# Tuning a nanobody against an acyl-CoA thioesterase

The starting design is a nanobody (VHH) set against an acyl-CoA thioesterase from an unclassified Sarcina. All structures and binding changes here come from computation, not from experiment.

Target: MIEEEMMLKETVIQKANAFSAYNHIEMTVVKKDYAEVRLELVPESMNFRGTVHGGAYFTMADMCSGIVCRTDGRSYATQHASVEYLRAADGGVLTGRGRVIHRGRTSCVVEVRITTEEDKLVFIGTFQFACIGDKTKMVLPH

Starting nanobody: QVQLVESGGGLVQAGGSLRLSCAASGSLSGIVYTGWYRQAPGKQRELVAAIVSNGEIVYADSVKGRFTLSRDNAKNTVYLQMNSLKPEDTAVYYCNVYKRESYWGQGTQVTVSS

A model of the two together, with the target as the first chain:
């Protein structure tokens, strides 16, 4: 599957992702086993201390890792994530970069790193997915 | 579980039109998008057009302006109006519903002769 086709299919999926859009997160790069997402920070992205909410980082990473795992054309469900919140941020644009660590017959593991415009690492996460089947043939109605 | 029944394929001369239909039944809550893919001999299955749960419609560049996707919610049916058909549109067309995973129709052949 060429990168333009991956981007088109994922664009359709992400248009249904109202939660990511509400959080100002957008997909910027899709290719085999890799994706980038971008979060333009707004006041609503912040916690009560005025720094980026931990949930904003997680939402960004969850979206990015989901895009990454689907680049093999299969369907997936998230089973587990382990994350580290490394540094506070309070404005600008965050970039999330996801890459496959392991792709097996029934599973996929994706690492996501989130950095500031100054290239400072603010978050790292590992997301584990179970491959769920696509129905390539339908059951015809009677 | 989602069942899909396609119809409307056939043989048509270049410049002609066809209308594909896909009726969906079963468990239809939680659909992310409904649409059409096509697969020509020796090629991978590719997205043609999709309607997202929020009502937005996306087209592949190769069909923009020629194909129109529409939905009749009362009948749980989507339609693909294919106008100005070209030999390059020859393929098996598959109805697709994405809901946690993809569900596919059996496919309907569209053949465009020059």
């Amino acid at each position: 599957m060429i990168e333009e086709e991956m981007m088109l299919k994922e664009t359709v999926i992400q248009k249904a992702n109202a939660f990511s859009a509400y959080n100002h997160i957008e997909m910027t790069v899709v290719k085999k086993d890799y994706a980038e997402v971008r979060l333009e920070l707004v006041p609503e992205s912040m916690n009560f201390r005025g720094t980026v909410h931990g949930g904003a980082y997680f939402t960004m990473a969850d979206m990015c890792s989901g895009i990454v795992c689907r680049t093999d054309g299969r369907s997936y469900a998230t089973q587990h994530a382990s994350v580290e919140y490394l540094r506070a941020a309070d404005g600008g644009v965050l970039t999330g970069r996801g890459r496959v660590i392991h792709r097996g017959r029934t599973s996929c593991v994706v690492e996501v790193r989130i950095t500031t415009e100054e290239d400072k690492l603010v978050f790292i996460g590992t997301f584990q997915f179970a491959c769920i089947g696509d129905k390539t043939k339908m059951v015809l109605p009677h | 579980q989602v069942q899909l029944v396609e119809s409307g394929g056939g043989l048509v001369q270049a410049g002609g039109s066809l209308r594909l239909s896909c009726a969906a039944s079963g468990s239809l809550s939680g659909i992310v998008y409904t649409g059409w893919y096509r697969q020509a001999p020796g090629k991978q299955r590719e997205l043609v057009a999709a309607i997202v749960s929020n009502g937005e419609i996306v087209y592949a560049d190769s069909v923009k302006g020629r194909f129109t996707l529409s939905r009749d919610n009362a009948k749980n049916t989507v339609y693909l109006q294919m106008n100005s058909l070209k030999p390059e549109d020859t393929a098996v067309y598959y109805c697709n519903v994405y809901k946690r995973e993809s569900y596919w129709g059996q496919g309907t052949q569209v053949t465009v002769s020059s």

Numbering runs sequentially along each chain, not by an antibody scheme. The binder's Tyr33, Leu47, Ala50, Val52, Val58 and Tyr98 cover a target helix bearing Leu8, Val12, Ile13, Lys15 and Ala16. Binder Asn54 and Glu56 make polar contacts with target Lys15, while CDR3 reaches the target loop at Gly133.

Each round mutates the binder and compares it with the reference, the best design so far.

## Round 1: Arg100 to Tyr

Does Arg100 to Tyr do anything to binding?

Result: Not really, it is predicted to be neutral. This CDR3 arginine only grazes target Ser75 and Ile132. Tyrosine hydrogen-bonds to Ser75 through its backbone, which needs no particular side chain. Arg100 stays.

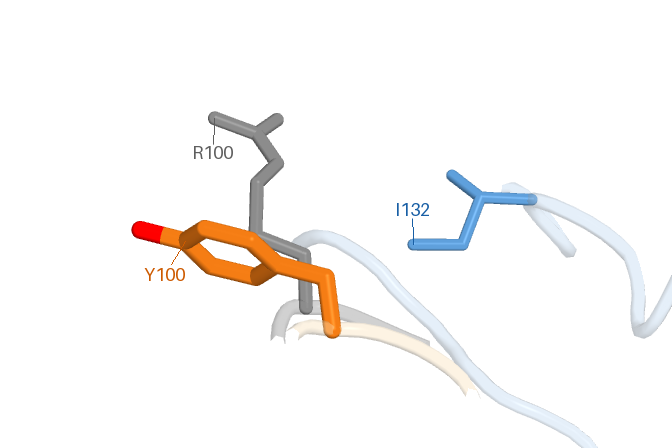
Arg100 to Tyr near target Ile132, with the old side chain gray, the new one orange and the target blue. Each close-up shows one of several predicted models, with close polar atoms joined by dashes; only those that persist from model to model count as bonds in the text.

## Round 2: Val58 to Tyr

What does Val58 to Tyr do to affinity?

Result: It lowers predicted affinity sharply. In CDR2, valine rests against target Val12 and Lys15, whereas the tyrosine variant cannot be placed reliably. The ring is probably too bulky, and Val58 stays.

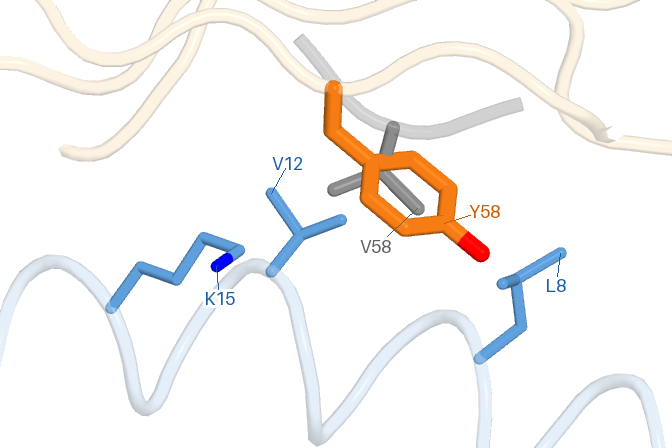
Val58 to Tyr beside target Leu8, Val12 and Lys15.

## Round 3: Ala50 to Tyr

Is complex formation favored or disfavored by Ala50 to Tyr?

Result: Strongly disfavored, in the prediction. The methyl group of this CDR2 alanine meets target Val12, apparently leaving little spare room. Tyrosine yields no dependable binding arrangement, so Ala50 remains.

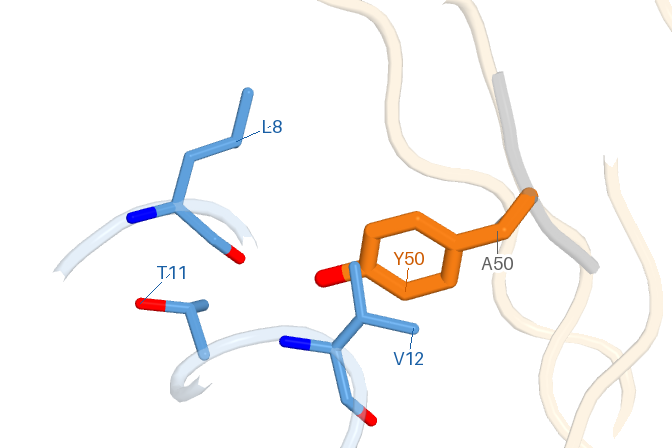
Ala50 to Tyr, laid onto the earlier design's pose, with target Leu8, Thr11 and Val12.

## Round 4: Tyr98 to Ser

Should we expect Tyr98 to Ser to leave binding intact, or change it?

Result: Expect a change for the worse. The CDR3 ring lies against target Ile13, while serine makes no lasting contact, presumably being too short and polar to cover that hydrocarbon side chain. Tyr98 is kept.

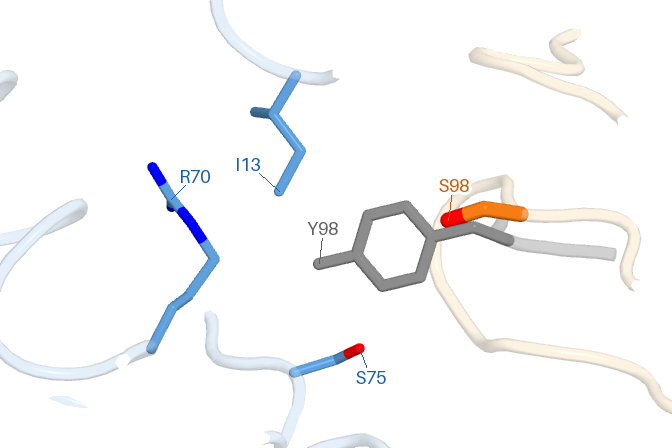
Tyr98 to Ser with target Ile13, Arg70 and Ser75.

## Round 5: Asn54 to Gln

Does Asn54 to Gln enhance binding?

Result: No, it reduces predicted binding. This CDR2 asparagine hydrogen-bonds to the backbone of target Lys15. With glutamine the placement becomes uncertain, perhaps because an extra methylene carries the same amide past its partner. Asn54 stays.

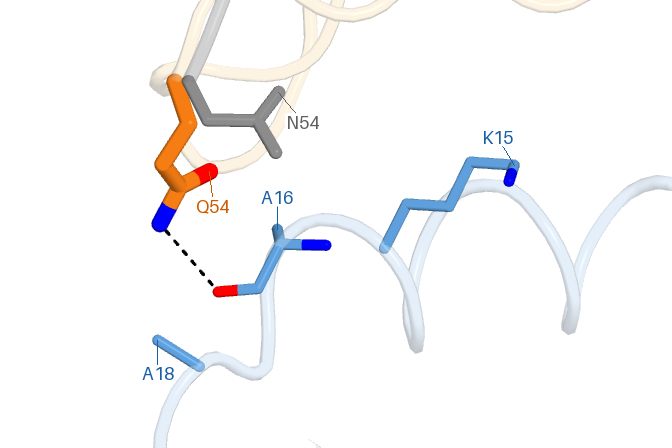
Asn54 to Gln near target Lys15, Ala16 and Ala18.

## Round 6: Glu101 to Asp

Could Glu101 to Asp cost the binder some grip?

Result: No, the modelled grip tightens. Glutamate in CDR3 presses on target Gly133, while the shorter aspartate keeps the charge but only brushes Ile132 and Gly133. These contacts do not explain the gain. Asp101 enters the reference.

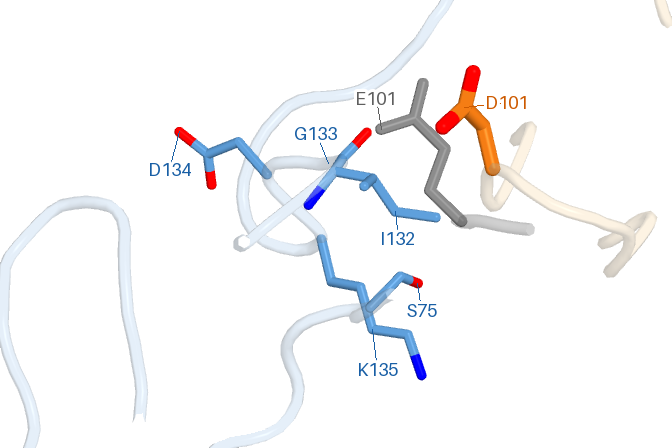
Glu101 to Asp with target Ser75, Ile132, Gly133, Asp134 and Lys135.

## Round 7: Val52 to Asp

Does Val52 to Asp affect binding at all?

Result: Yes, it greatly weakens predicted binding. This CDR2 valine nestles against target Lys15 and Ala16, and the aspartate variant has no trustworthy pose. Despite the nearby lysine, burying a carboxylate here probably costs too much lost hydration. Val52 stays.

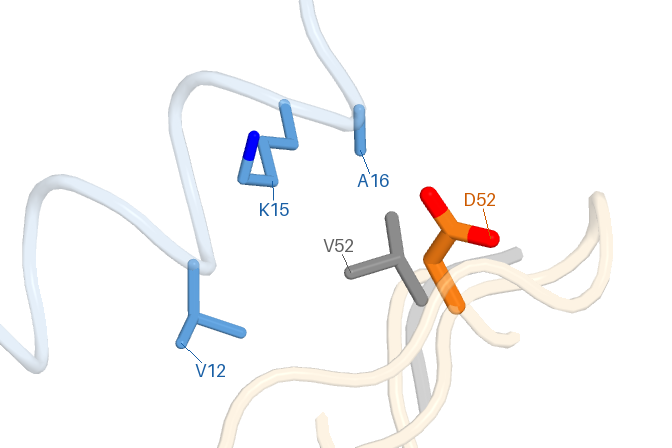
Val52 to Asp, laid onto the earlier design's pose, with target Val12, Lys15 and Ala16.

## Round 8: Ala50 to Phe

How does Ala50 to Phe alter affinity?

Result: Predicted affinity falls steeply. Alanine's fit against target Val12 again gives way to an uncertain placement. Phenylalanine lacks tyrosine's hydroxyl, so bulk is the likely problem with both. Ala50 is retained.

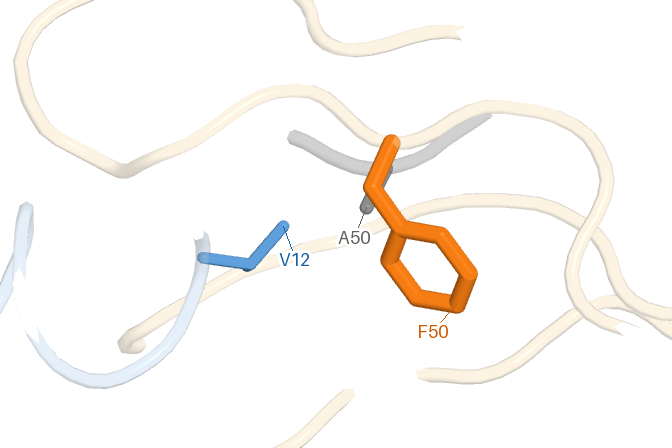
Ala50 to Phe beside target Val12.

## Round 9: Tyr59 to Trp

Does Tyr59 to Trp favor or disfavor the complex?

Result: It disfavors the modelled complex. Either ring at this CDR2 position only skims target Leu8. Binder Val58 gains packing on Leu8, so the contacts leave the decline unexplained. Tyr59 remains.

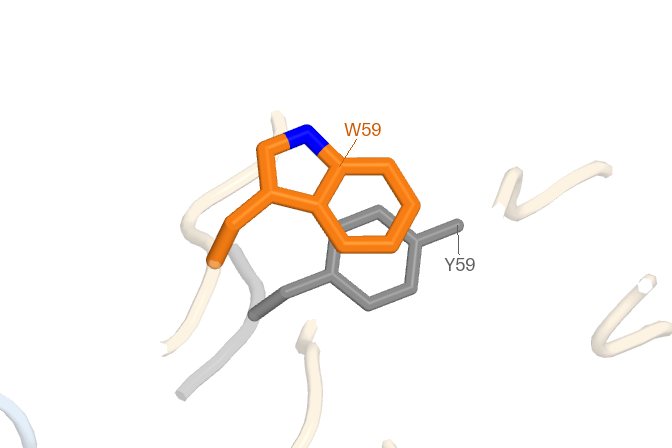
Tyr59 to Trp, with no target residue close enough to be drawn.

## Round 10: Tyr98 to Val

Should we expect binding to stay the same with Tyr98 to Val?

Result: No, expect it to become much worse. Valine loses tyrosine's contact with target Ile13, and the binder shifts. Its Val58 gains target Leu8, but its Tyr33 leaves Ile13, Asn54 loses the Lys15 backbone, and Arg100 comes off Ile132. Hydrophobicity without reach seems insufficient, and Tyr98 stays.

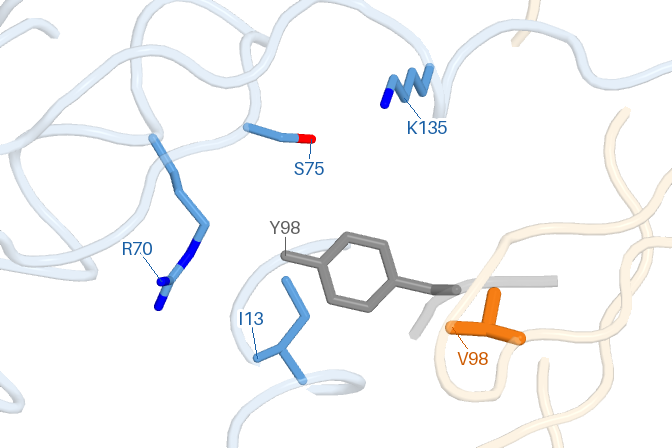
Tyr98 to Val with target Ile13, Arg70, Ser75 and Lys135.

## Round 11: Tyr33 to Leu

Does the Tyr33 to Leu variant bind better?

Result: No, predicted binding is greatly reduced. This CDR1 ring spans target Val12 and Ile13, whereas leucine leaves the binder without a convincing pose. A branched chain probably cannot replace that broad, flat surface. Tyr33 is kept.

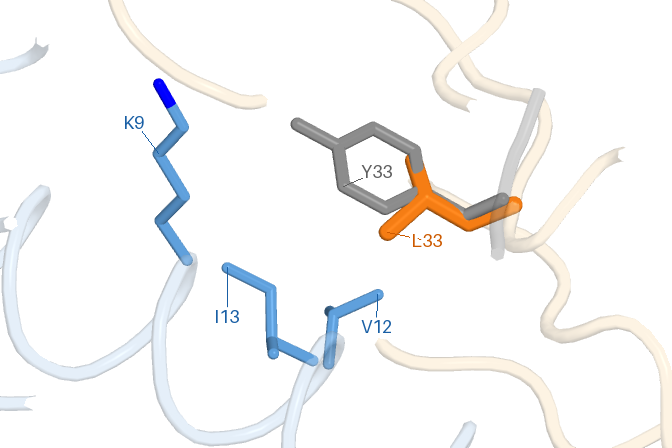
Tyr33 to Leu near target Lys9, Val12 and Ile13.

## Round 12: Ser102 to Asp

Could Ser102 to Asp loosen the binder's hold?

Result: No, the predicted hold tightens. This CDR3 serine has no stable partner, but aspartate forms salt bridges with target Lys9 and Lys137. The binder shifts, bringing its Tyr98 onto Lys9, while its Asp101 pairs with Lys137 and hydrogen-bonds to the target's Asp134 backbone. Negative charge plausibly suits this lysine-rich patch. Asp102 joins Asp101 in the reference.

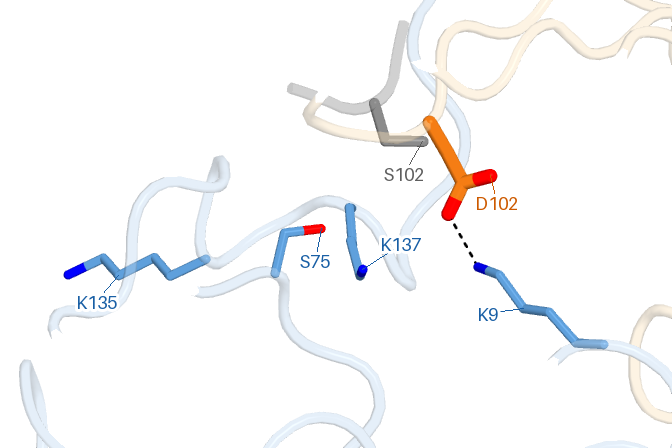
Ser102 to Asp with target Lys9, Ser75, Lys135 and Lys137.

## Round 13: Tyr98 to Arg

Does Tyr98 to Arg make any difference to binding?

Result: Yes, predicted binding is far weaker. Tyrosine now covers target Lys9 and Ile13, whereas arginine sits near target Lys135, where like charges probably repel. The binder moves: its Val58 gains Leu8, but its Leu47 loses a backbone hydrogen bond to target Glu5, and its Arg100 releases Ser75 and Ile132. Tyr98 stays.

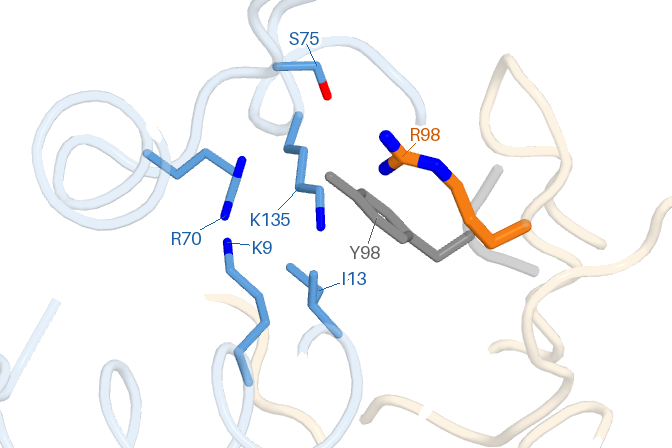
Tyr98 to Arg with target Lys9, Ile13, Arg70, Ser75 and Lys135.

## Round 14: Asp101 to Tyr

What happens to affinity with Asp101 to Tyr?

Result: Computed affinity drops. Tyrosine still touches target Gly133 but gives up aspartate's hydrogen bonds to Ser75 and the Asp134 backbone, and its salt bridge to Lys137. Binder Asp102 also loses Lys137. A short acid seems to suit this polar network, so Asp101 remains.

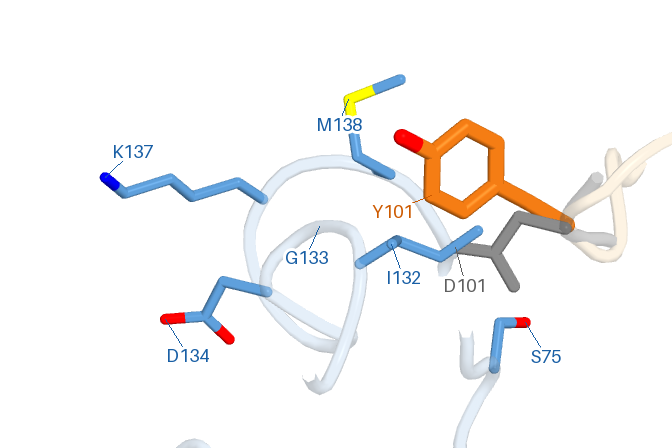
Asp101 to Tyr with target Ser75, Ile132, Gly133, Asp134, Lys137 and Met138.

## Round 15: Tyr33 to Leu, with Asp102 present

Is complex formation favored or disfavored by Tyr33 to Leu in this setting?

Result: Heavily disfavored, by prediction. The ring now contacts target Lys9 as well as Val12 and Ile13, and leucine again gives no reliable placement. The added CDR3 charge does not appear to compensate, so Tyr33 stays.

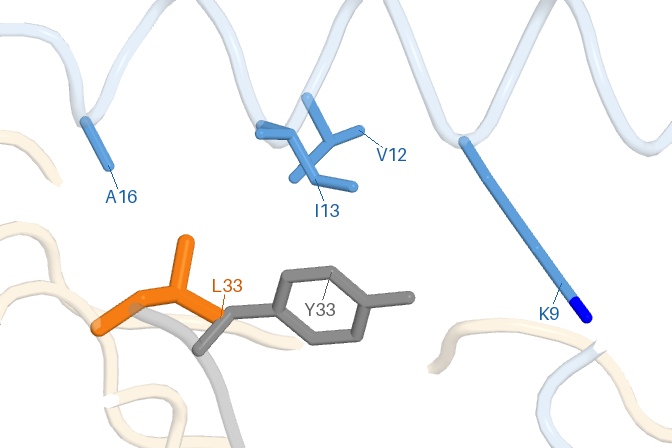
Tyr33 to Leu with target Lys9, Val12, Ile13 and Ala16.

## Round 16: Asp102 to Tyr

Should we expect Asp102 to Tyr to preserve binding, or change it?

Result: Expect it to stay roughly intact. Tyrosine trades the salt bridges with target Lys9 and Lys137 for glancing contact with Ile13, Gly73 and Ser75. Binder Tyr37 replaces Tyr98 against Lys9, and Asp101 loses target Gly133 and Asp134. The new packing may offset these losses, so charge is apparently not essential here. Asp102 is kept.

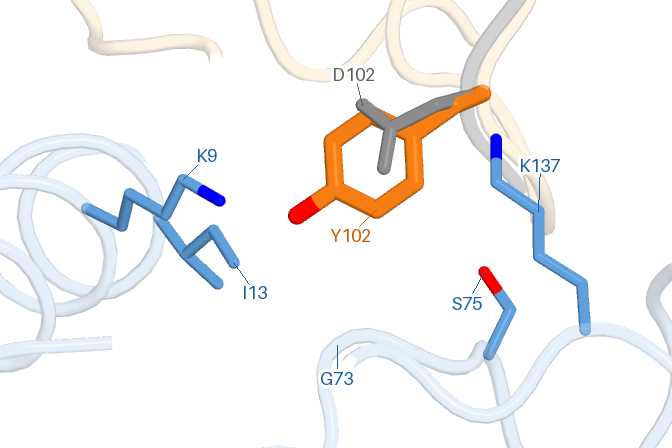
Asp102 to Tyr with target Lys9, Ile13, Gly73, Ser75 and Lys137.

## Round 17: Gly30 to Asn, Val32 to Ile and Val52 to Pro

Do Gly30 to Asn, Val32 to Ile and Val52 to Pro together enhance binding?

Result: Yes, they enhance predicted binding. In CDR1, neither residue at position 30 holds the target. Val32 only brushes target Ile13 and Ala16, while the larger isoleucine settles on Ile13. In CDR2, proline contacts target Val12 and Lys15, where valine met Lys15 and Ala16. Binder Asn54 adds packing on Lys15, and Tyr98 hydrogen-bonds to target Ser75. Closer nonpolar fit may help, but no single mutation can be credited. All three enter the reference.

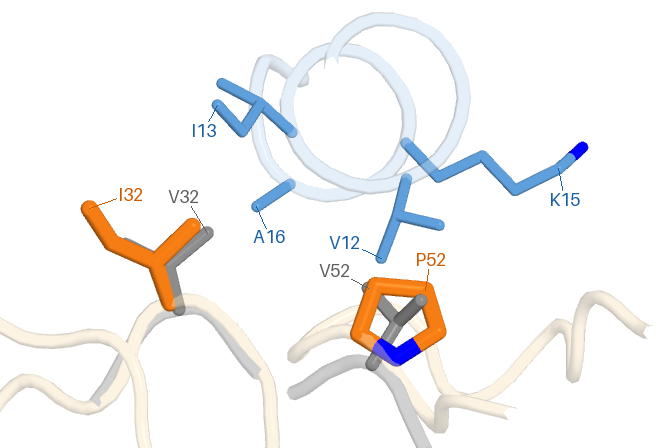
Val52 to Pro and Val32 to Ile with target Val12, Ile13, Lys15 and Ala16.

## The final design

The best design carries Asn30, Ile32, Pro52, Asp101 and Asp102. It is predicted to bind far better than the start, with a confidently modelled interface.

Final nanobody: QVQLVESGGGLVQAGGSLRLSCAASGSLSNIIYTGWYRQAPGKQRELVAAIPSNGEIVYADSVKGRFTLSRDNAKNTVYLQMNSLKPEDTAVYYCNVYKRDDYWGQGTQVTVSS

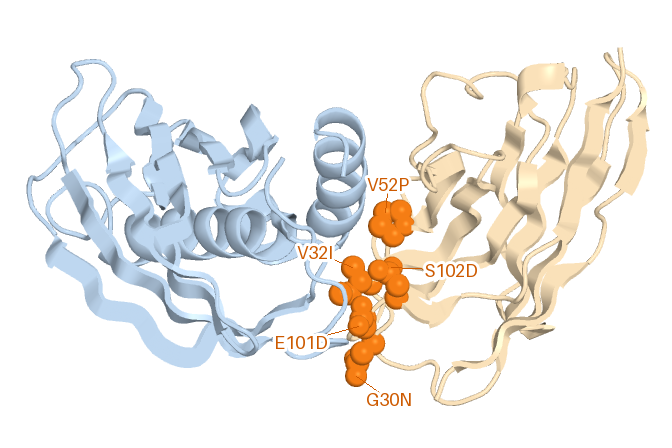
The final complex, with the target pale blue, the binder pale orange and side chains that differ from the start as orange spheres.

## What this target wants

The predictions favor close nonpolar cover of the target helix around Val12 and Ile13. On the binder, that means tyrosines at 33 and 98, a small residue at 50, and compact nonpolar side chains at 52 and 58. Ile32 and Pro52 fit this picture, though they are tested only together with Asn30. Binder Asn54 supplies an amide of suitable length for the target's Lys15 backbone, while Glu56 pairs with that lysine's charge.

Toward target Lys9 and Lys137, the predictions favor aspartate at binder position 101 and accept aspartate or tyrosine at 102. They argue against aromatic rings at 50, 58 or 101, an acid at 52, leucine at 33, glutamine at 54, tryptophan at 59, and small or positively charged residues at 98.